Mutations in a minibinder against an ArsR family transcriptional regulator

The target was an ArsR family transcriptional regulator, with this sequence: MSFADLVTADIRLVILKALAEDQGYSANESILQEILGLFGHTVTRDRVRTELGWLEEQGLVTVGDTAGIKVARITGRGIDVSTGAARVDGIKRPRPRA

The starting minibinder had this sequence: SLDGVSKEEKYALLRPLMKHVKKLFAIKEKNANDPEKVEAEKQKVLDEYKAKYPDYAALYEQAPNSV

All structures and binding outcomes here were computed, not measured.

1. The first variant modified the binder through L2->I/N33->G/Q62->H, and predicted affinity rose. Binder L2 had rested against target L38, whereas I2, like positions 33 and 62, made no lasting contact. In the binder's first helix, however, K7 reached target F39, and K10 settled against target L38 and hydrogen-bonded to its backbone. The benefit may therefore have been indirect, and no single mutation could claim it. This variant became the reference, the design on which the next was built.

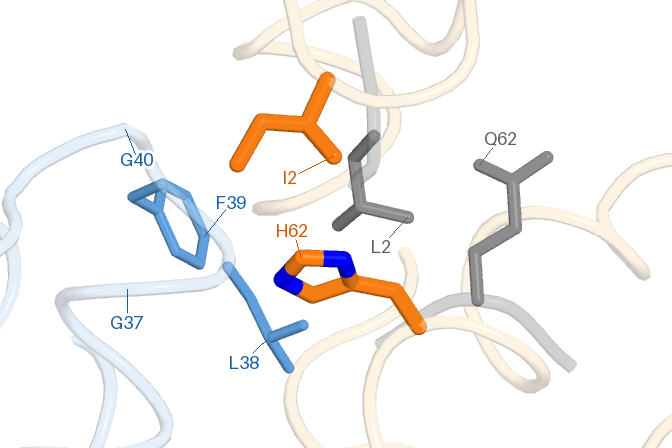
L2->I and Q62->H are shown with old side chains in gray, new ones in orange, and target G37, L38, F39 and G40 in blue. These views use one predicted model apiece and draw its polar contacts as dashes; some don't hold up in repeat predictions, and the text doesn't count them.

2. With I2->L/K19->Q/H62->E, predicted binding weakened. Binder positions 2 and 62 stayed off the target, and position 19 only grazed target Q23. Binder A63 regained target L38, but the newly acquired contacts of binder K7 and K10 disappeared, which may explain the decline. The reference stood.

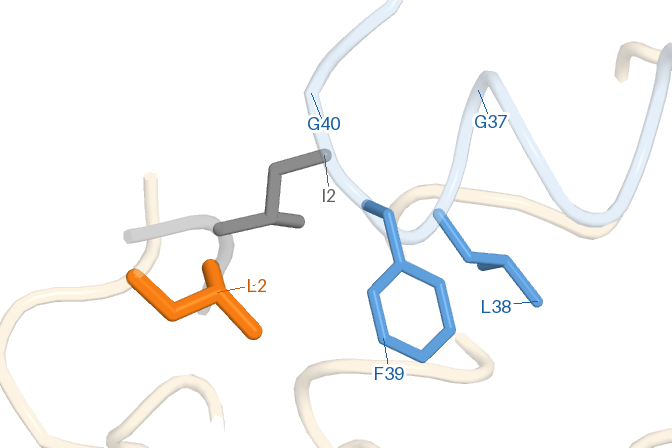
I2->L is shown with target G37, L38, F39 and G40.

3. For E8->D, the prediction was that binding went down. Binder E8 had only brushed target R95, and the shorter aspartate formed a salt bridge with it. Meanwhile, binder K10 stopped packing against target L38. An exposed ion pair competes with water and may have been worth less than that packing, though the contacts did not settle the cause. The mutation was dropped.

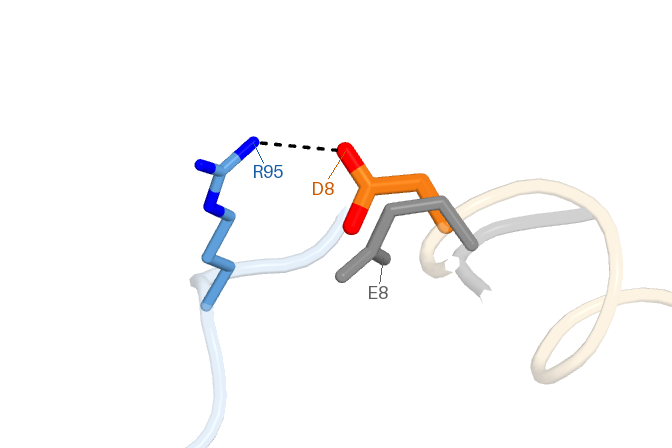
E8->D is shown with target R95.

4. The binder bearing K7->Q/E8->P/L14->M was predicted to engage the target far less tightly than the reference did. Binder Q7 gave up the lysine's salt bridge to target D10 and its contact with F39, and binder K10 lost its hold on target L38. M14 kept the leucine's partners and added target I35, while P8 still skimmed target R95. Lost contacts or proline strain in the first helix could have contributed, and none of the three mutations was kept.

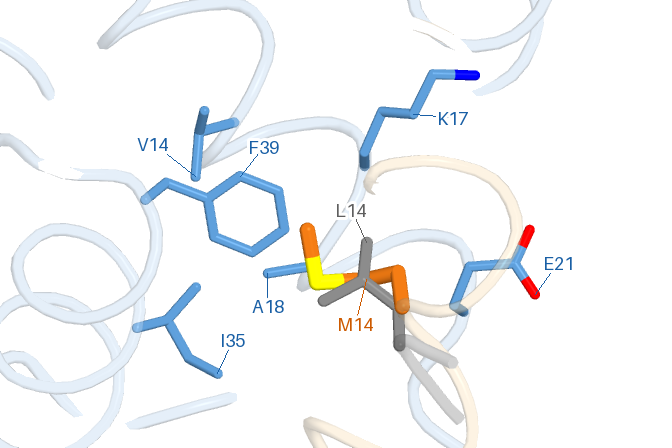
L14->M is shown among target V14, K17, A18, E21, I35 and F39.

5. The binder with R15->L was expected to bind far less avidly than the reference. Binder R15, in the first helix, had formed a salt bridge with target E21, which leucine hardly reached. Binder Y11 gained a hydrogen bond to target D10, but binder K7 lost target F39 and K10 lost target L38. Leucine seemed a poor neighbour for the carboxylate and may have unsettled the helix more widely. It was discarded.

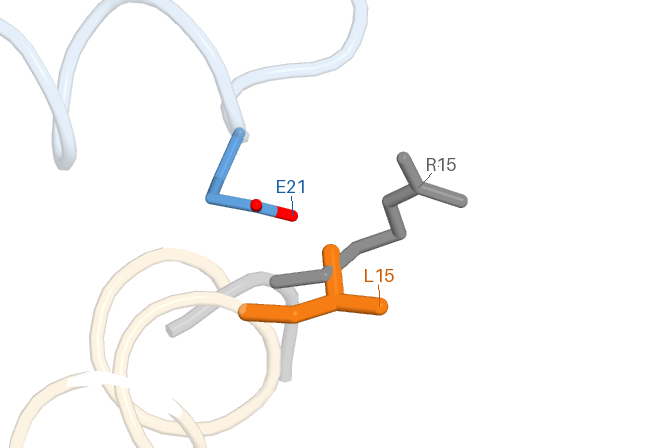
R15->L is shown beside target E21.

6. When the binder was modified through L14->A/K22->R/S66->T, its predicted affinity fell steeply. Binder A14 no longer reached target A18 or F39, plausibly leaving a hydrophobic gap. R22 preserved the lysine's polar bonds but lost target A27, and T66 lost the serine's hydrogen bond to target E34. The whole binder also shifted, with its K10 replacing K7 as the partner of target D10. The causes could not be separated, and the reference stayed.

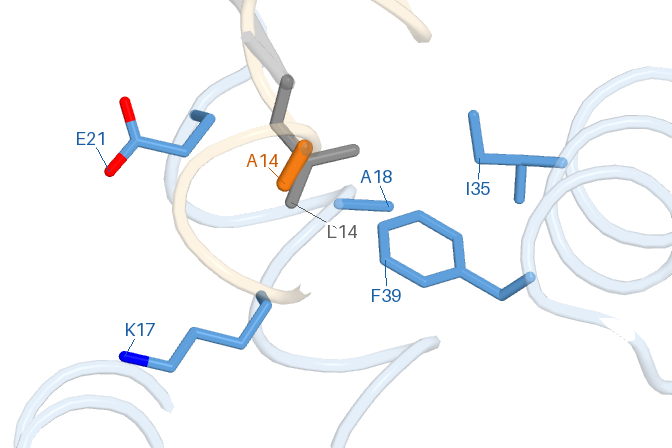
L14->A is shown with target K17, A18, E21, I35 and F39.

7. With K19->Q, predicted binding held steady. Both side chains made only glancing contact with target Q23, so this first-helix charge appeared dispensable. That suggested the decline in variant 2 had owed more to its other mutations. The reference kept K19.

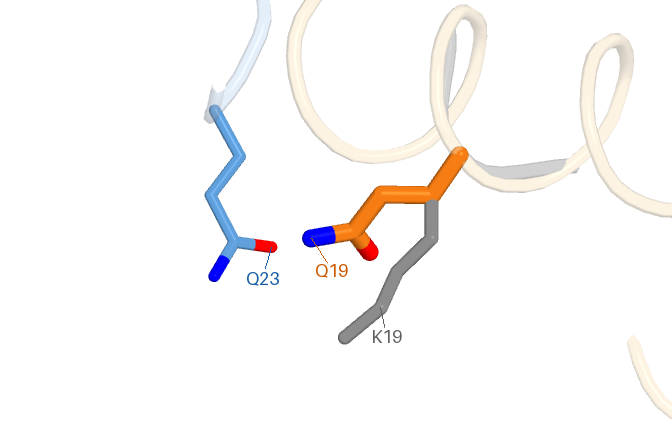
K19->Q is shown near target Q23.

8. The computed call for K7->R/R15->P/K50->V was that binding went up. Binder R7 retained the salt bridge to target D10 and the contact with F39, still near the like charge of target K92. P15 traded the salt bridge with target E21 for packing, and V50, in the second helix, lay away from the target. Binder L17 newly met target I35 and L38, although binder K10, Y11 and M18 each lost some packing. Proline may have adjusted the helix in a way leucine had not, but its effect was not isolated. This became the reference.

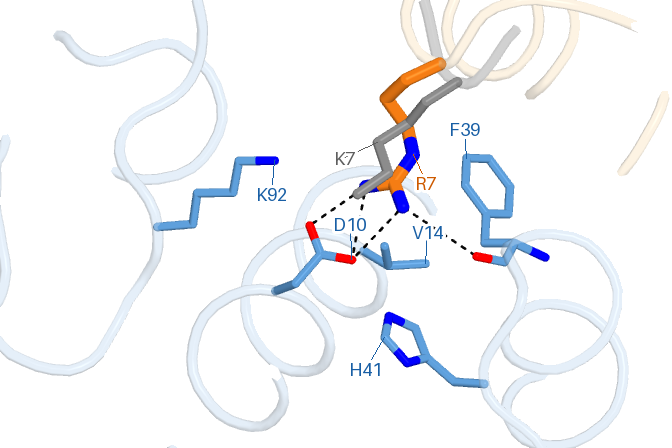
K7->R is shown with target D10, V14, F39, H41 and K92.

9. The binder bearing K10->Y engaged the target far less tightly than the reference in the prediction. Tyrosine still lay against target F39 but lost the hydrogen bond to the backbone of target L38. Lysine probably suited this spot because its flexible chain could run along the aromatic ring while delivering an amine to a backbone carbonyl. Binder K10 was retained.

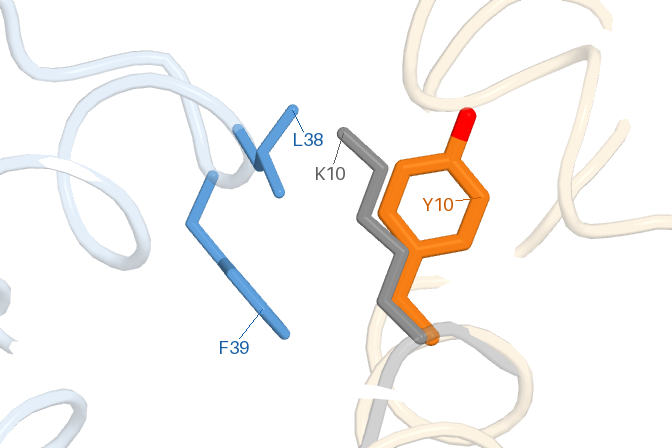
K10->Y is shown with target L38 and F39.

10. The binder with P64->F was expected to bind more avidly than the reference. Neither residue made a stable contact with the target. Nearby in the binder's third helix, L59 and H62 came to rest on target L38, taking over from binder Y60. Removing a proline, which cannot donate a backbone hydrogen bond, may have let this helix sit more favorably. The variant became the reference.

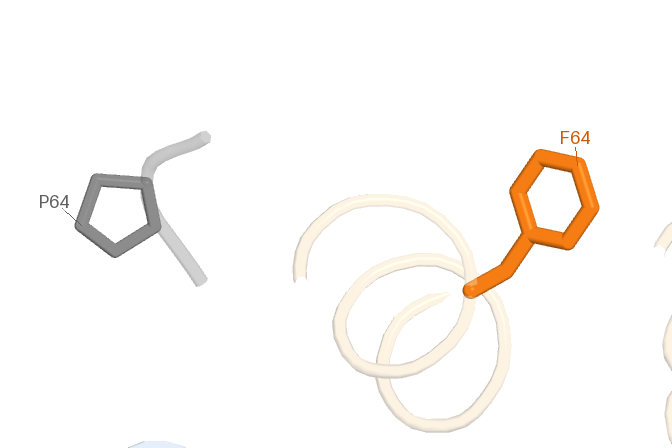
P64->F is shown with the old binder laid onto the new pose and no target residue close enough to draw.

11. The binder was next modified through Y11->V/K22->Y/V67->Y, and predicted affinity fell sharply. Binder Y22 kept the hydrogen bond to the backbone of target S26, but lost the salt bridge to target D22 and the contact with A27. Binder positions 11 and 67 kept their partners, yet the binder moved, and its R7, E8 and V21 each lost an interaction. The missing charge was a plausible but unproven cause. The reference was unchanged.

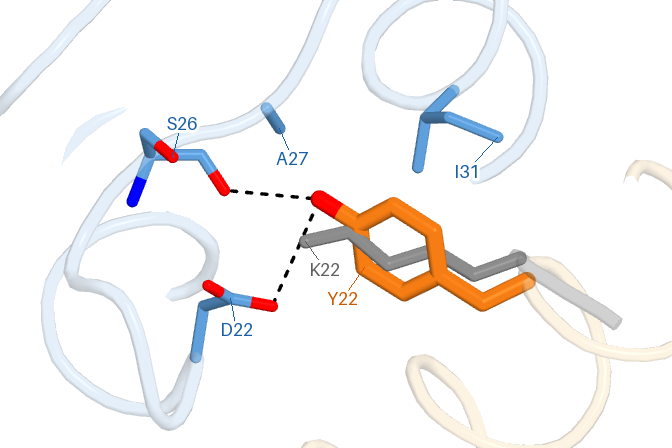
K22->Y is shown with target D22, S26, A27 and I31.

12. With E8->D/P16->I/Y60->F, modelled binding stayed about level. Binder D8 again formed a salt bridge with target R95, again without evident benefit, while positions 16 and 60 had no lasting target partner. Binder Y11 gained target V14, but R7 lost its packing against target F39, and L17 left target I35 and L38. Gains and losses may have balanced, and the mutations were not adopted.

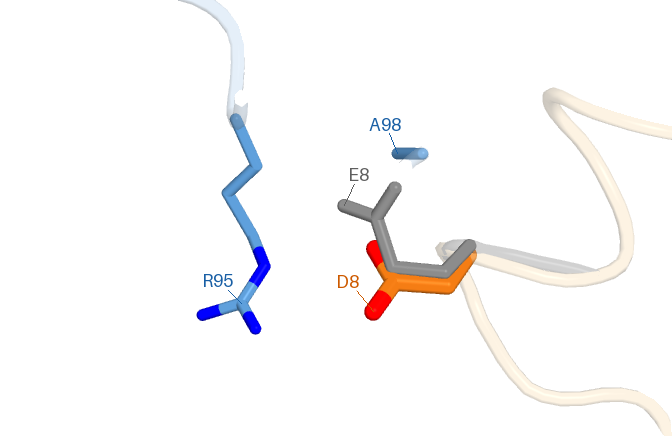
E8->D is shown with target R95 and A98.

13. For K19->Q/Q43->K/A57->S, the binding prediction came out flat. Binder position 19 remained at the fringe of target Q23, and positions 43 and 57, in the second and third helices, stayed outside the interface. Binder L17 again let go of target I35 and L38, suggesting that those contacts were not essential. The reference stood.

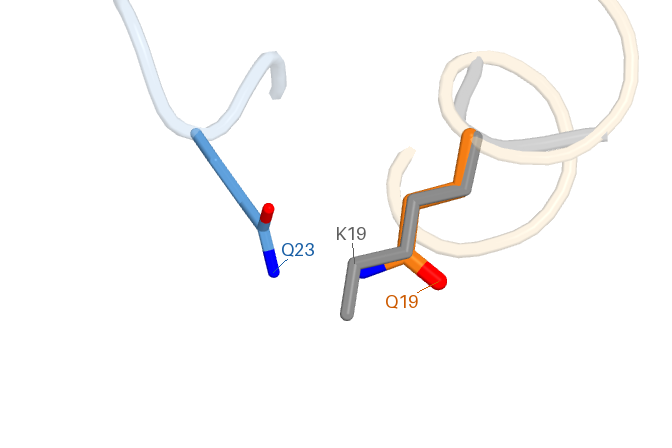
K19->Q is shown beside target Q23.

14. The binder bearing V21->K was predicted to hold the target far less tightly than the reference did. Binder V21 had nestled against I31, E34 and I35 on a target helix. Lysine formed a salt bridge with target E34 but abandoned both isoleucines, and binder F25 and E8 lost contact with target E34 and R95, respectively. The ion pair apparently could not replace a snug hydrophobic fit, so valine stayed.

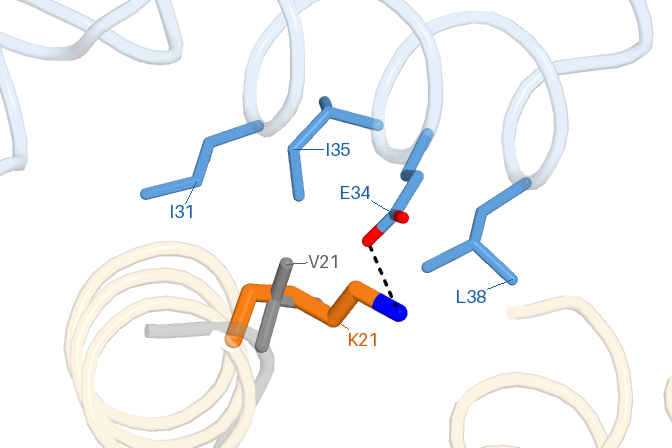
V21->K is shown with target I31, E34, I35 and L38.

15. The binder with L14->E/L17->A/L59->F was expected to bind far less avidly than the reference. It could not be placed reliably on the target, so its new contacts were unknown. Binder L14 had sat among target K17, A18, E21 and F39, while binder L17 and L59 had both covered target L38. Burying a carboxylate near target E21 may have been costly, as may resizing the other two leucines. Nothing was carried forward.

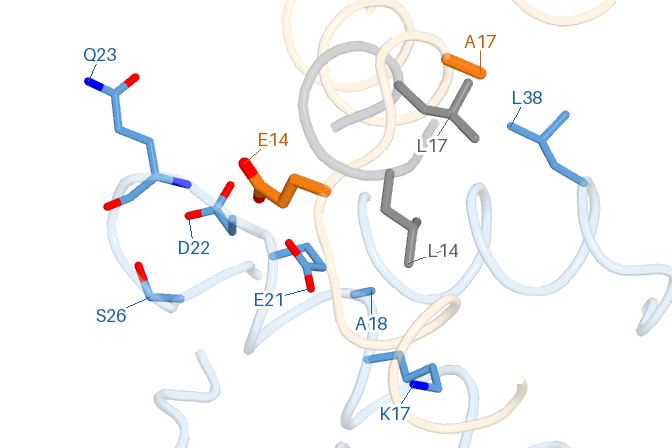
L14->E and L17->A are shown with the variant laid onto the earlier design's pose, near target K17, A18, E21 and L38.

16. Modifying the binder through R7->L/P15->R/Y60->F left its predicted affinity about the same. Binder L7 kept contact with target F39, losing the polar bonds to target D10 and the F39 backbone but also escaping the like charge of target K92. R15 restored the salt bridge to target E21, F60 stayed off the target, and binder L17 lost target I35 and L38. These effects may have offset one another, and the reference remained.

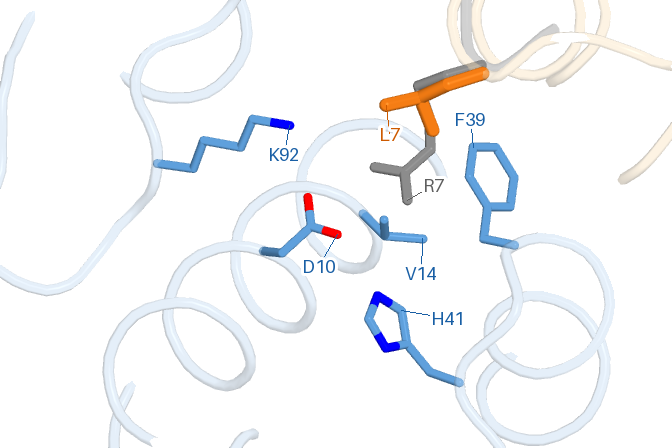
R7->L is shown with target D10, V14, F39, H41 and K92.

17. With R7->Q/K10->W/K22->Y, predicted binding weakened greatly. No dependable bound arrangement emerged, leaving only the old contacts to reason from. Binder R7 had paired with target D10, K10 with the backbone of target L38, and K22 with target D22. Removing these positive groups together probably loosened both ends of the binding face, consistent with variants 9 and 11. The mutations were set aside.

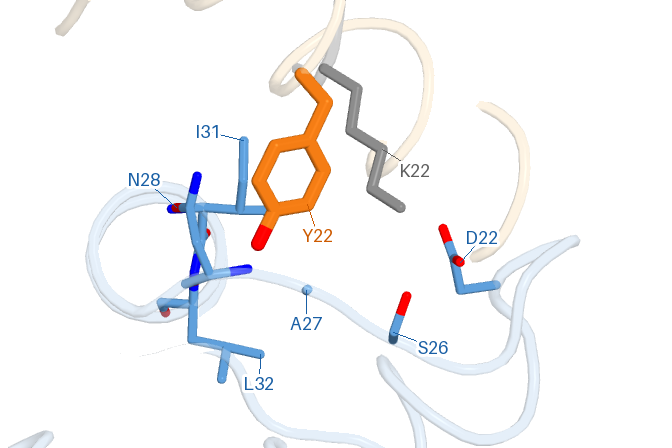
K22->Y is shown with the variant laid onto the earlier design's pose, near target D22, S26, A27 and I31.

18. The computed call for P15->K/F25->Y/A63->P was that binding went far down. Binder K15 scarcely reached target E21 and formed no salt bridge, while Y25 exchanged target E34 for N28. In the binder's third helix, P63 and L59 lost target L38, and S66 lost its hydrogen bond to target E34. Binder R7 also lost its bond to the backbone of target F39. Proline may have distorted the third helix, though the other mutations could have shared the blame. The reference was kept.

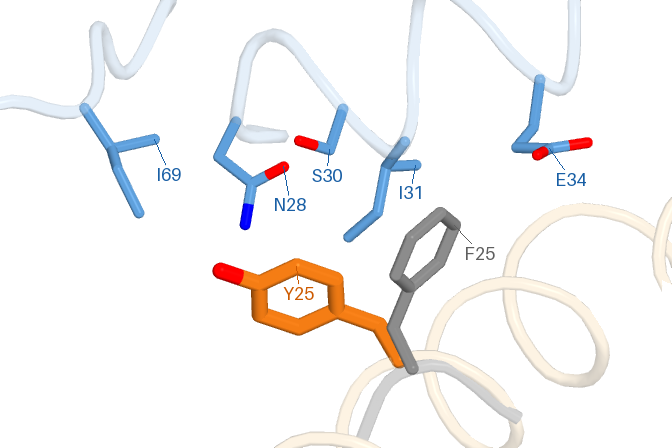
F25->Y is shown with target N28, S30, I31, E34 and I69.

The best design overall was variant 10, which carried L2->I/K7->R/R15->P/N33->G/K50->V/Q62->H/P64->F. Its interface was modelled with confidence, and it was predicted to bind far better than the starting design.

Its sequence was: SIDGVSREEKYALLPPLMKHVKKLFAIKEKNAGDPEKVEAEKQKVLDEYVAKYPDYAALYEHAFNSV

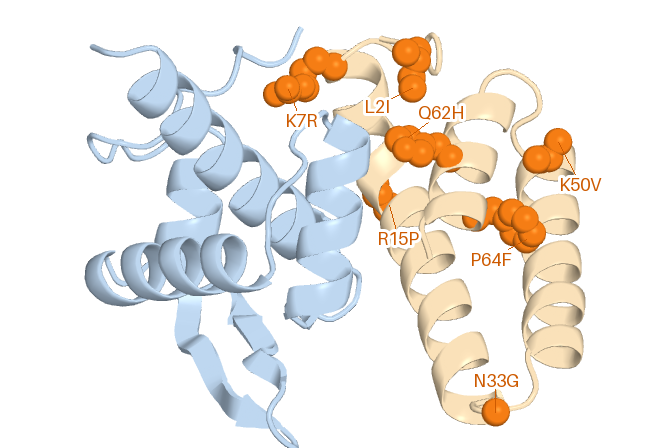
The whole final complex is shown with the target in pale blue, the binder in pale orange, and side chains that differ from the start as orange spheres.

For this target, the predictions favored a first helix with a hydrophobic face: binder Y11 and L14 against target K17 and F39, binder M18 against target A18 and I35, and binder V21 and F25 against target I31 and E34. They favored positive side chains around that face, with binder K10 reaching the backbone of target L38 and, on evidence from combined mutations only, K22 pairing with target D22. Binder positions 7 and 15 allowed alternatives, since arginine with proline fared about as well as leucine with arginine. The third helix added cover over target L38 and E34, and did better with phenylalanine than proline at binder position 64.

The predictions most clearly disfavored lysine at binder position 21, tyrosine at 10 and leucine at 15. Less directly, they argued against shrinking or charging binder L14, replacing K22 with tyrosine, or placing proline at 63. They did not reward new salt bridges to target R95 or E34 that came at the expense of existing packing.